# Tuning an antibody Fv against a DUF222 domain

The target is a DUF222 domain-containing protein from Actinomycetes, possibly just one domain of it. Its binding site is largely helical, with some loop residues and the C-terminal tail.

Target sequence: MSRSEGRPTLVRATDAAAGLKSGTWESVHALAVLAMVSRDSSVLERAHTTAAGLKPGTWESVVALARLAEAEQDLGSIA

Starting Fv: VH: QVQLQQSGAELVRPGTSVKVSCKASGYTFTLLNMEWIKQRPGQGLEWIGVISPKNGKTNYNEKFRVKATLTADKSSSTAYMQLSSLTSDDSAVYFCARQSYDYWGQGTLVTVSA VL: DIVMTQAAPSVPVTPGESVSISCRSSKSLVDSNGYADLFWFLQRPGQSPQVLIYRVSLRASGVPDRFSGSGSGTAFTLRISRVEAEDVGVYYCMQSLESPRTFGSGTRLEIK

Modelled complex:
């Protein structure tokens, strides 16, 4: 019996994130979105670190960095 | 490895000020906000406020708005809290914690004694 | 301010037993993403608080799976299965939906 059945979607997303590769735009994008939904600073920090490995000058890296910037602004709101 | 290292215990007189420091290491200091929390002996936890090290903006618990002043120094990766016009009610352990509270400083005991 | 209420100031337990700690908020903690912004902390004697659970049910890194959180809108529960001696301390809930962030008064877990 799968232990992932019946668990909240956010818990499943957090568990799935463990398998994301460093240095890829897909990982940066996914981690940025997860950080915003989970409000998890360690996920944001991982997204930031993962972004250091992105290939400059690709549209994918631009999109991933834009999402990361959005997550940083969202989680960094002090209101 | 993330670490928040706070300054040492303070024994101070009423009516004076004290400044507690919280030095961050192991992560990008400006990426995450810094939170400050008060704990009186044998009592619960009170949120004092938060500072963004990126831009210096703050948000305070109204109870502490005139008591506490939060600052941050990017060059030393250090957040500060100054407590003014000290009274015995300010005797407590003060913690810093980074955004989402996954890492905390070790606490700084402030004792206000006549 | 959102008031966080922990009705039980202490709970005595025998090692190996299970326990539940309750927390209520004075208003819904659900944010614009549809999830409640509720934390559980453990403060062991002489130590800083340590996050156990965030977002009601997400375990912080390194927290054993015998700790679980549940709840809805205004009512939340921390469950500790098979309590161990190292679990002794004070458990606090906290809301981070609004400023000021507010804590419950704490529930002390005591080993008999």
């Amino acid at each position: 019996m799968s232990r992932s059945e019946g668990r909240p979607t956010l818990v499943r997303a957090t568990d799935a994130a463990a398998g994301l590769k460093s240095g890829t735009w897909e990982s940066v994008h996914a981690l940025a979105v997860l950080a915003m939904v989970s409000r998890d600073s360690s996920v944001l920090e991982r997204a930031h670190t993962t972004a250091a490995g992105l290939k400059p000058g690709t549209w994918e890296s631009v999109v991933a960095l834009a999402r990361l910037a959005e997550a940083e602004q969202d989680l960094g709101s002090i209101a | 490895q993330v670490q928040l290292q706070q300054s040492g215990a303070e024994l101070v007189r009423p009516g004076t000020s004290v400044k507690v420091s919280c030095k961050a290491s192991g992560y990008t200091f400006t990426l995450l906000n810094m939170e400050w929390i008060k704990q009186r002996p044998g009592q619960g936890l009170e949120w004092i406020g938060v500072i963004s090290p990126k831009n210096g903006k703050t948000n305070y618990n109204e109870k502490f708005r005139v008591k506490a002043t939060l600052t941050a120094d990017k060059s030393s990766s250090t957040a500060y809290m100054q407590l003014s016009s000290l009274t015995s009610d300010d005797s407590a352990v003060y913690f810093c914690a980074r955004q989402s509270y996954d890492y905390w400083g070790q606490g700084t005991l402030v004792t206000v004694s006549a | 301010d959102i008031v966080m209420t922990q009705a039980a100031p202490s709970v005595p337990v025998t090692p190996g037993e299970s326990v539940s700690i309750s927390c209520r908020s004075s208003k819904s903690l659900v944010d614009s993403n549809g999830y409640a912004d509720l934390f559980w902390f453990l403060q062991r004697p002489g130590q800083s608080p340590q996050v156990l659970i965030y977002r009601v049910s997400l375990r912080a890194s390194g927290v054993p799976d015998r700790f679980s959180g549940s709840g809805s809108g205004t009512a939340f529960t921390l469950r500790i299965s098979r309590v161990e001696a190292e679990d002794v301390g004070v458990y606090y809930c906290m809301q981070s939906l609004e400023s000021p962030r507010t804590f419950g008064s704490g529930t002390r877990l005591e080993i008999k």

All structures and binding outcomes here come from computation, not measurement. Binder residues carry HC (heavy chain) or LC (light chain), and unprefixed residues are the target's. Numbering is sequential along each chain. Each mutant is built on, and compared with, the best design so far, called the current lead.

## The centre of the site and CDR-L2

Problem: HC Q99, in CDR-H3, hydrogen-bonds to the backbone of L75, and its own backbone bonds to S41. Is HC Q99L likely to make the binder stickier?

Solution: Yes, likely stickier, and this mutant becomes the current lead. The leucine keeps the backbone bond to S41 and now rests against L75. Burying two nonpolar groups together probably gains more than the lost hydrogen bond provided.

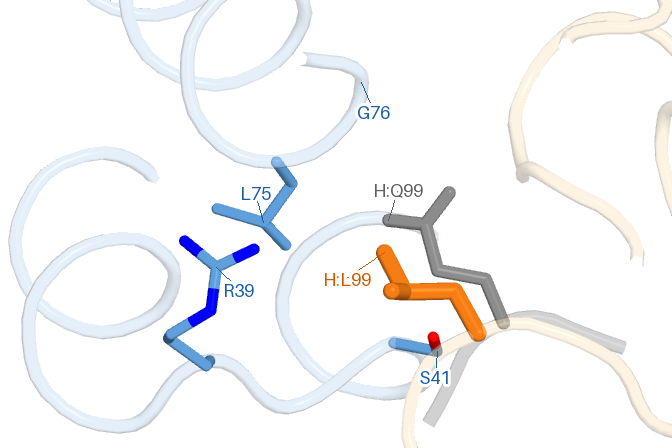
HC Q99L near S41 and L75, with the old side chain gray, the new one orange and target residues blue. Each close-up shows one of several predicted models, with close polar atoms joined by dashes; the description keeps to bonds found in a majority of the models.

Problem: In CDR-L2, LC S57 grazes P8 and V11, while LC L58 lies against L10 and V11. Does LC S57Q + L58F increase, decrease or preserve predicted binding?

Solution: It decreases sharply, so the current lead stays. The phenylalanine still meets L10 and V11, and the glutamine only brushes P8. Elsewhere, LC Y35 loses V37, LC Y54 stops packing against D40, and LC R55 loses L10. The added bulk may unseat the light chain, though neither mutation can be singled out.

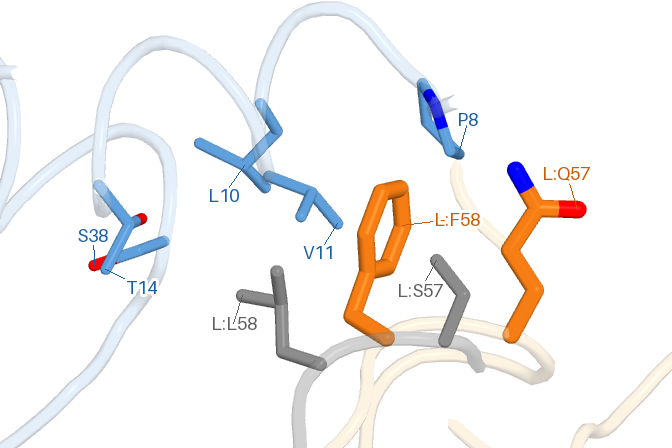
LC S57Q + L58F beside P8, L10 and V11.

Problem: HC N33, in CDR-H1, touches G76 and hydrogen-bonds to its backbone. HC S100, in CDR-H3, bonds to both the side chain and backbone of S41. Verdict on HC N33D + S100N?

Solution: Predicted to be strongly detrimental, and both are dropped. No reliable binding mode emerges, so there are no new contacts to read. Aspartate cannot donate a side-chain hydrogen bond as asparagine can, and the replacement for serine needs more room. Either could be responsible.

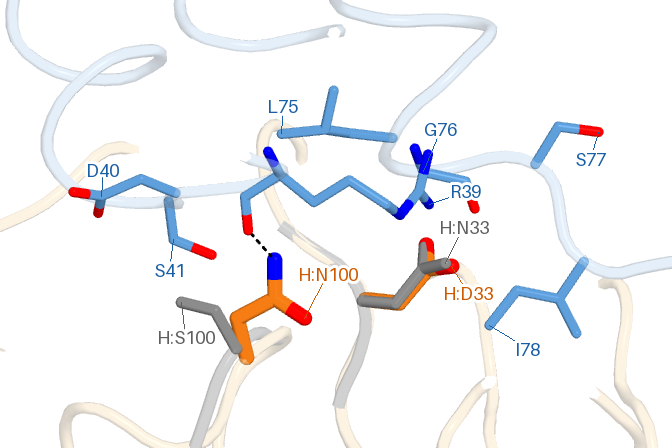
HC N33D + S100N with S41, G76 and their neighbours.

## The light-chain loops

Problem: LC N33, in CDR-L1, only skims M36 and V37. Would LC N33Y make the binder stickier?

Solution: Yes, the prediction improves, and the mutation joins the current lead. The tyrosine lies against M36, V37 and D74 and hydrogen-bonds to D74. LC L58 also gains S38, while HC S52 loses I78. Tyrosine seems suited to this mixed surface, offering a ring to the nonpolar pair and a hydroxyl to the acid.

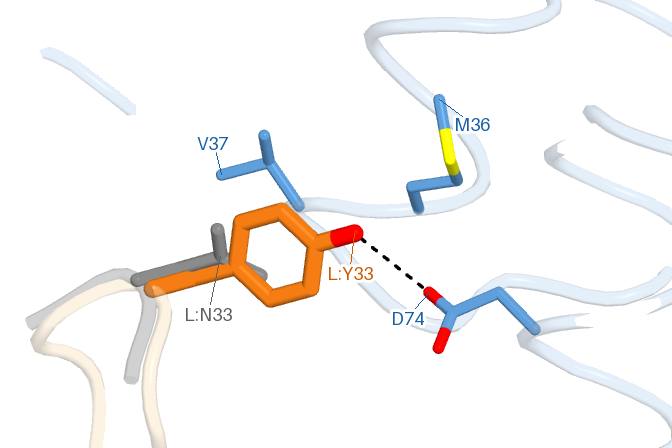
LC N33Y alongside M36, V37 and D74.

Problem: LC S57 just reaches V11, and LC S99, in CDR-L3, has no lasting target contact. How would you classify the effect of LC S57F + S99A on binding?

Solution: Increased, by prediction, and both mutations are carried forward. The phenylalanine covers P8, L10 and V11, whereas the alanine merely grazes A79. Covering that nonpolar patch is a plausible explanation, but the two mutations are not tested separately.

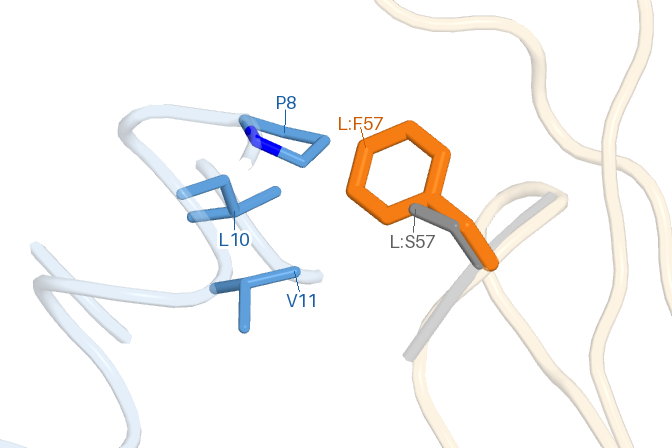
LC S57F next to P8, L10 and V11.

## Beside the target's tail

Problem: LC A99 makes only a glancing contact with A79. What is the verdict on LC A99M?

Solution: Neutral in the model, so the current lead keeps alanine. The methionine reaches I78, as HC N33 now does too, but LC R101 loses its hydrogen bond to the backbone of A79. The gains and the loss may cancel.

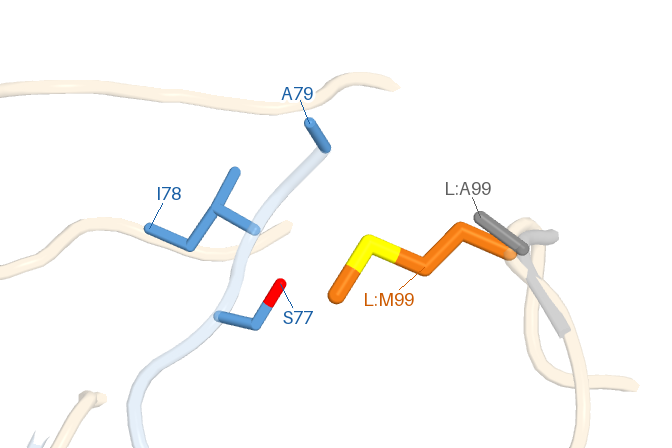
LC A99M near S77, I78 and A79.

Problem: HC T58, in CDR-H2, is at the fringe of I78. Is HC T58A likely to give a stickier binder?

Solution: No, likely unchanged, and it is not adopted. Alanine stays at the same fringe, and a new hydrogen bond from HC N33 to the backbone of S77 brings no evident benefit. The threonine side chain probably contributes little.

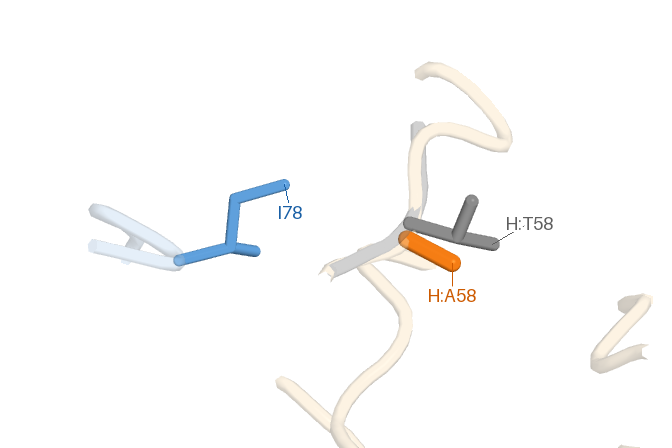
HC T58A beside I78.

## Around the target's charged residues

Problem: LC Y54, a framework residue, leans on D40 and hydrogen-bonds to it. Is predicted binding increased, decreased or unchanged by LC Y54H?

Solution: Essentially unchanged, so tyrosine stays. Histidine keeps the hydrogen bond but gives up the packing, and HC D102 no longer sits near the similarly charged D40. Relief of that repulsion may offset the lost contact, or the hydrogen bond may be what matters most.

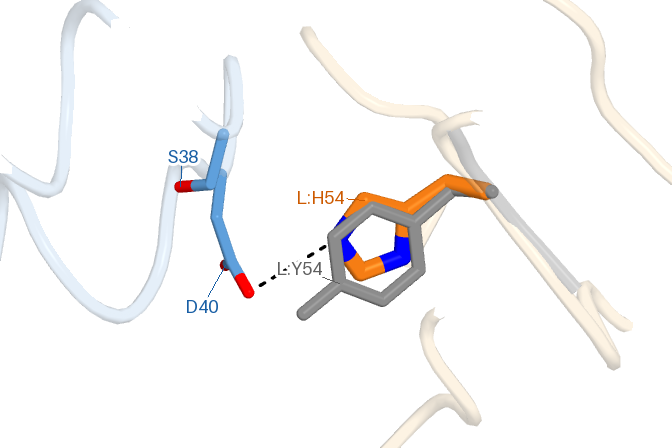
LC Y54H with S38 and D40.

Problem: HC K57, in CDR-H2, hardly reaches I78, while HC R98, in CDR-H3, forms a salt bridge with E45. Verdict on HC K57R + R98Y?

Solution: Severely detrimental, as computed, and the pair is discarded. The model finds no dependable placement on the target. Removing the positive partner of E45 is the likelier cause, since the other mutation is conservative and peripheral, but that remains an inference.

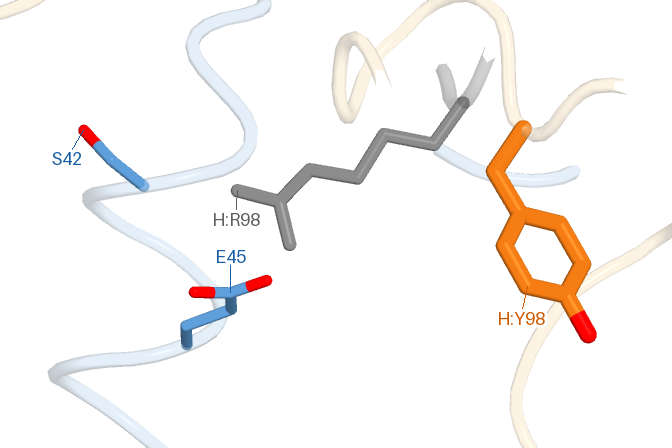
HC R98Y near S42 and E45.

Problem: LC D31, in CDR-L1, lightly touches R39, and LC F57 covers P8, L10 and V11. Should LC D31P + F57Y make the binder stickier?

Solution: No, likely far less sticky, and neither is kept. The proline has no stable target contact. The tyrosine retains P8 and V11 but loses L10, which LC R55 picks up. LC Y33 also loses M36, V37 and its hydrogen bond to D74. Proline may distort the loop carrying LC Y33, although the added hydroxyl at LC position 57 could share the blame.

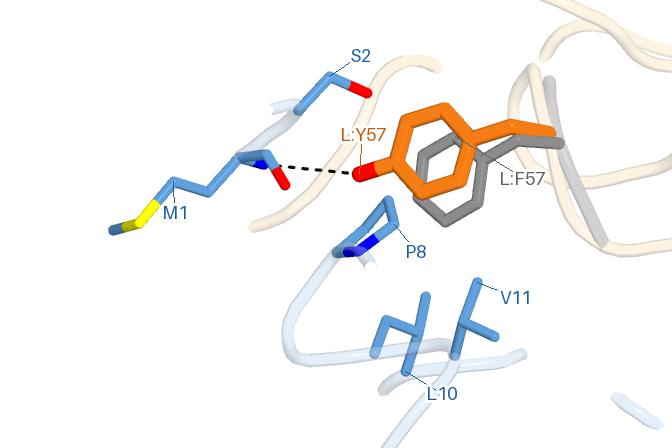
LC F57Y by P8, L10 and V11.

Problem: LC R55, in CDR-L2, hydrogen-bonds to the backbone of V37 and runs along S38 and R39. Classify the effect of LC R55V on binding.

Solution: Decreased, according to the prediction, so arginine remains. Valine touches only R39, and the salt bridge between LC D37 and R39 disappears. HC S100 trades a hydrogen bond with S41 for one to the backbone of R39, and HC K54 gains a salt bridge with E72, without making up the loss. Arginine's reach and hydrogen bonding probably help seat this stretch of the target.

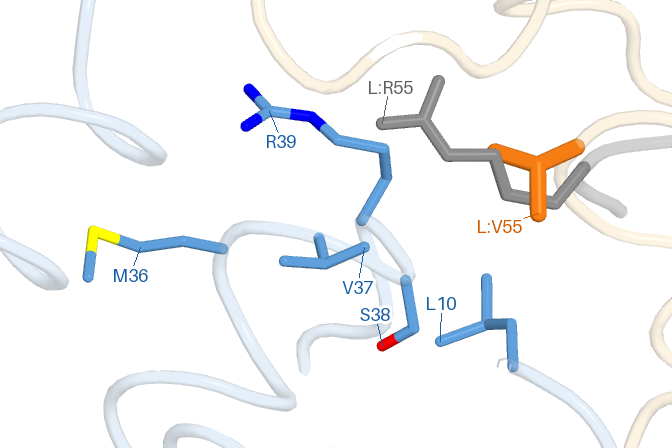
LC R55V beside V37, S38 and R39.

Problem: HC S100 has its two hydrogen bonds to S41, and LC Y33 contacts M36, V37 and D74. What is the verdict on HC S100Q + LC Y33F?

Solution: Predicted detrimental, leaving the current lead in place. The glutamine leaves S41 for R39, touching it and bonding to its backbone. The phenylalanine holds M36 and V37 but loses D74. Each mutation removes a hydroxyl that was making hydrogen bonds, so either or both may explain the decline.

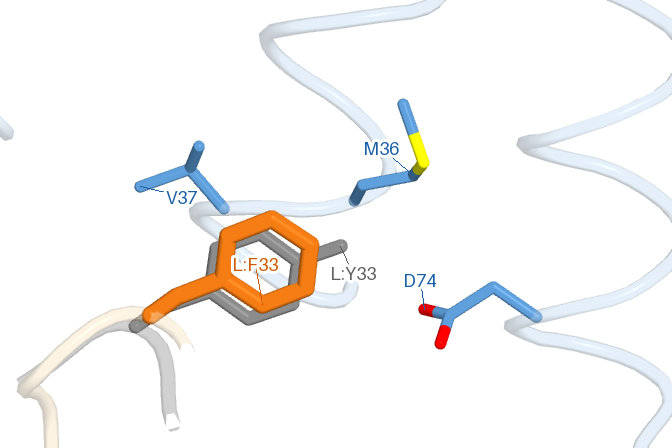
LC Y33F with M36, V37 and D74.

## The rim of the interface

Problem: HC T58 still only brushes I78. Is HC T58M likely to make the binder stickier?

Solution: No, likely about the same, and threonine is retained. Despite its length, methionine gets no better hold on I78. With alanine also neutral, this side chain appears to lie largely outside the interface.

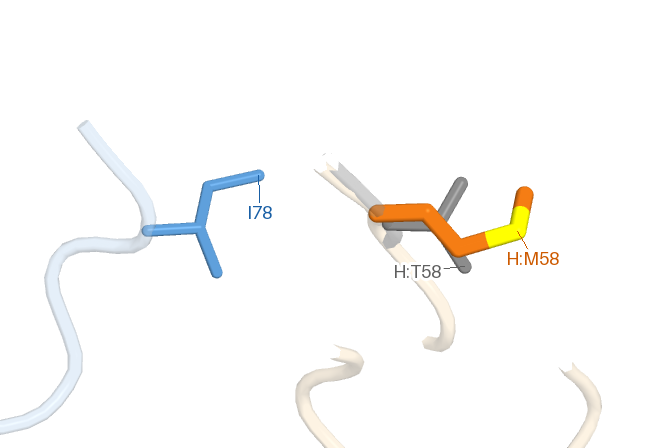
HC T58M next to I78.

Problem: LC D31 sits at the edge of R39. Does LC D31N alone raise, lower or preserve predicted binding?

Solution: It lowers it, so the aspartate stays. Asparagine makes no persistent contact, the LC D37 salt bridge to R39 breaks, LC R55 shifts from R39 to L10, and LC Y33 stops packing against D74. New heavy-chain contacts with E45 and S77 do not compensate. The negative charge may help position R39 and CDR-L1, which would also fit the result for the proline mutant.

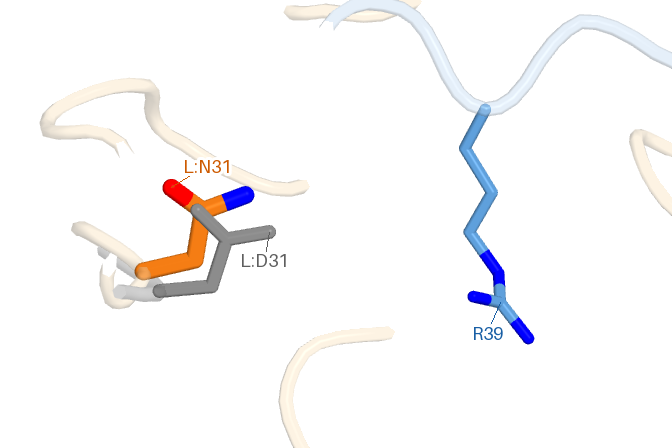
LC D31N near R39.

Problem: LC F57 spans P8, L10 and V11. Verdict on LC F57I?

Solution: Predicted neutral, and the current lead is unchanged. Isoleucine keeps P8 and V11 but misses L10. Neither an aromatic ring nor that L10 contact seems essential, perhaps because LC L58 already covers L10.

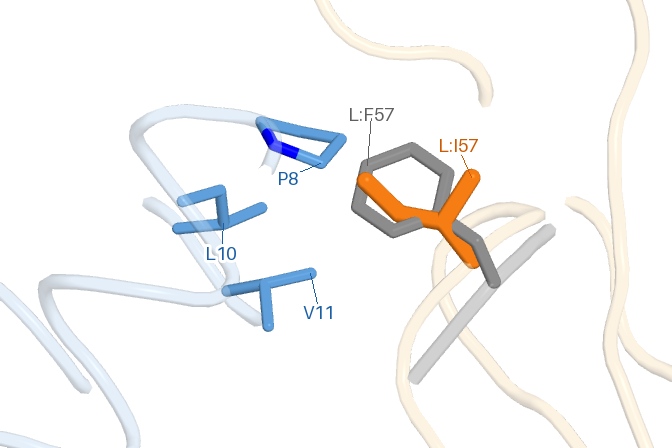
LC F57I beside P8, L10 and V11.

Problem: HC N33 rests on G76 and bonds to its backbone. Would HC N33A give a stickier binder?

Solution: No, likely less sticky, and it is set aside. Alanine loses both interactions and only skims I78. Glycine offers only backbone, so a neutral hydrogen-bond donor probably suits it, consistent with the earlier mutant carrying aspartate here.

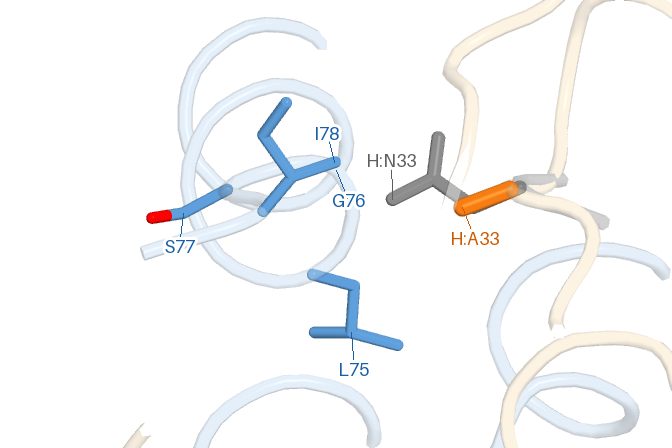
HC N33A near G76, S77 and I78.

Problem: LC F57 remains against P8, L10 and V11. How would you classify the effect of LC F57V on binding?

Solution: Predicted to be about unchanged, so phenylalanine is kept. Valine holds P8 and V11, while LC R55 picks up L10. As with isoleucine, a smaller nonpolar side chain appears sufficient.

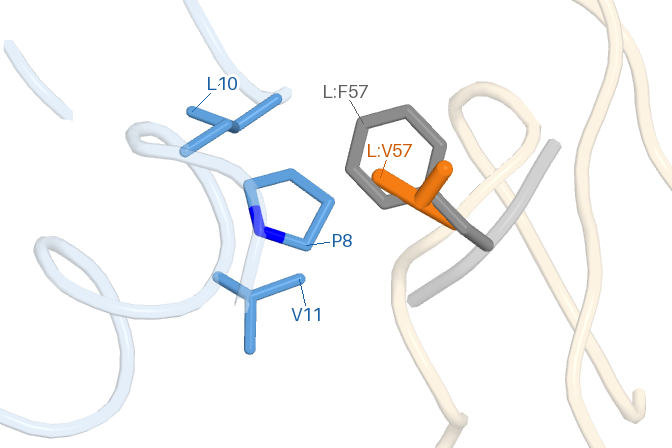
LC F57V against P8, L10 and V11.

## What this target wants

The best design overall carries HC Q99L + LC N33Y + LC S57F + LC S99A. It is predicted to bind far better than the starting Fv, with a confidently modelled interface.

Final Fv: VH: QVQLQQSGAELVRPGTSVKVSCKASGYTFTLLNMEWIKQRPGQGLEWIGVISPKNGKTNYNEKFRVKATLTADKSSSTAYMQLSSLTSDDSAVYFCARLSYDYWGQGTLVTVSA VL: DIVMTQAAPSVPVTPGESVSISCRSSKSLVDSYGYADLFWFLQRPGQSPQVLIYRVFLRASGVPDRFSGSGSGTAFTLRISRVEAEDVGVYYCMQSLEAPRTFGSGTRLEIK

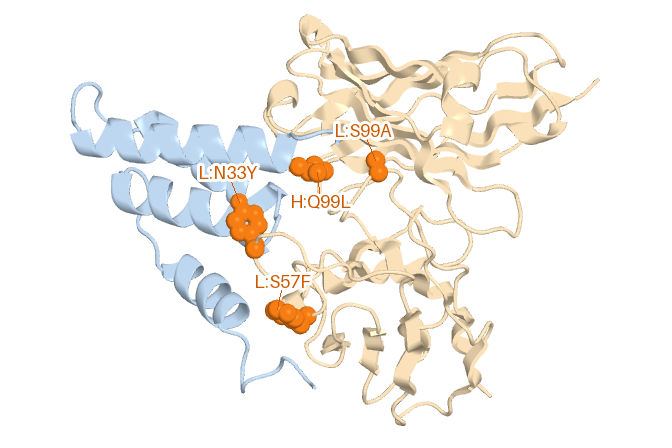
The whole final complex, with the target pale blue, the binder pale orange and side chains that differ from the start as orange spheres.

The predictions favor nonpolar cover in three places: leucine at HC 99 against L75, tyrosine at LC 33 over M36 and V37 with its hydroxyl reaching D74, and phenylalanine, isoleucine or valine at LC 57 against P8 and V11. HC L31 against L44, E45, H48 and E72, and HC V50 and HC N59 against I78, also carry the modelled interface, though they are never varied.

They also favor keeping the polar anchors. Single mutations support HC N33 at the backbone of G76, LC R55 at the backbone of V37, and LC D31 near R39. The case for HC R98 opposite E45, HC S100 at S41 and LC L58 on L10 and V11 rests on double mutants and is less certain. HC 58 and LC 99 tolerate both small and long side chains, and either tyrosine or histidine can bond to D40 from LC 54.

The changes to avoid, by these predictions, are shortening the anchors and removing the acid at LC 31, and probably also enlarging HC S100 or LC L58 or stripping the charge from HC R98.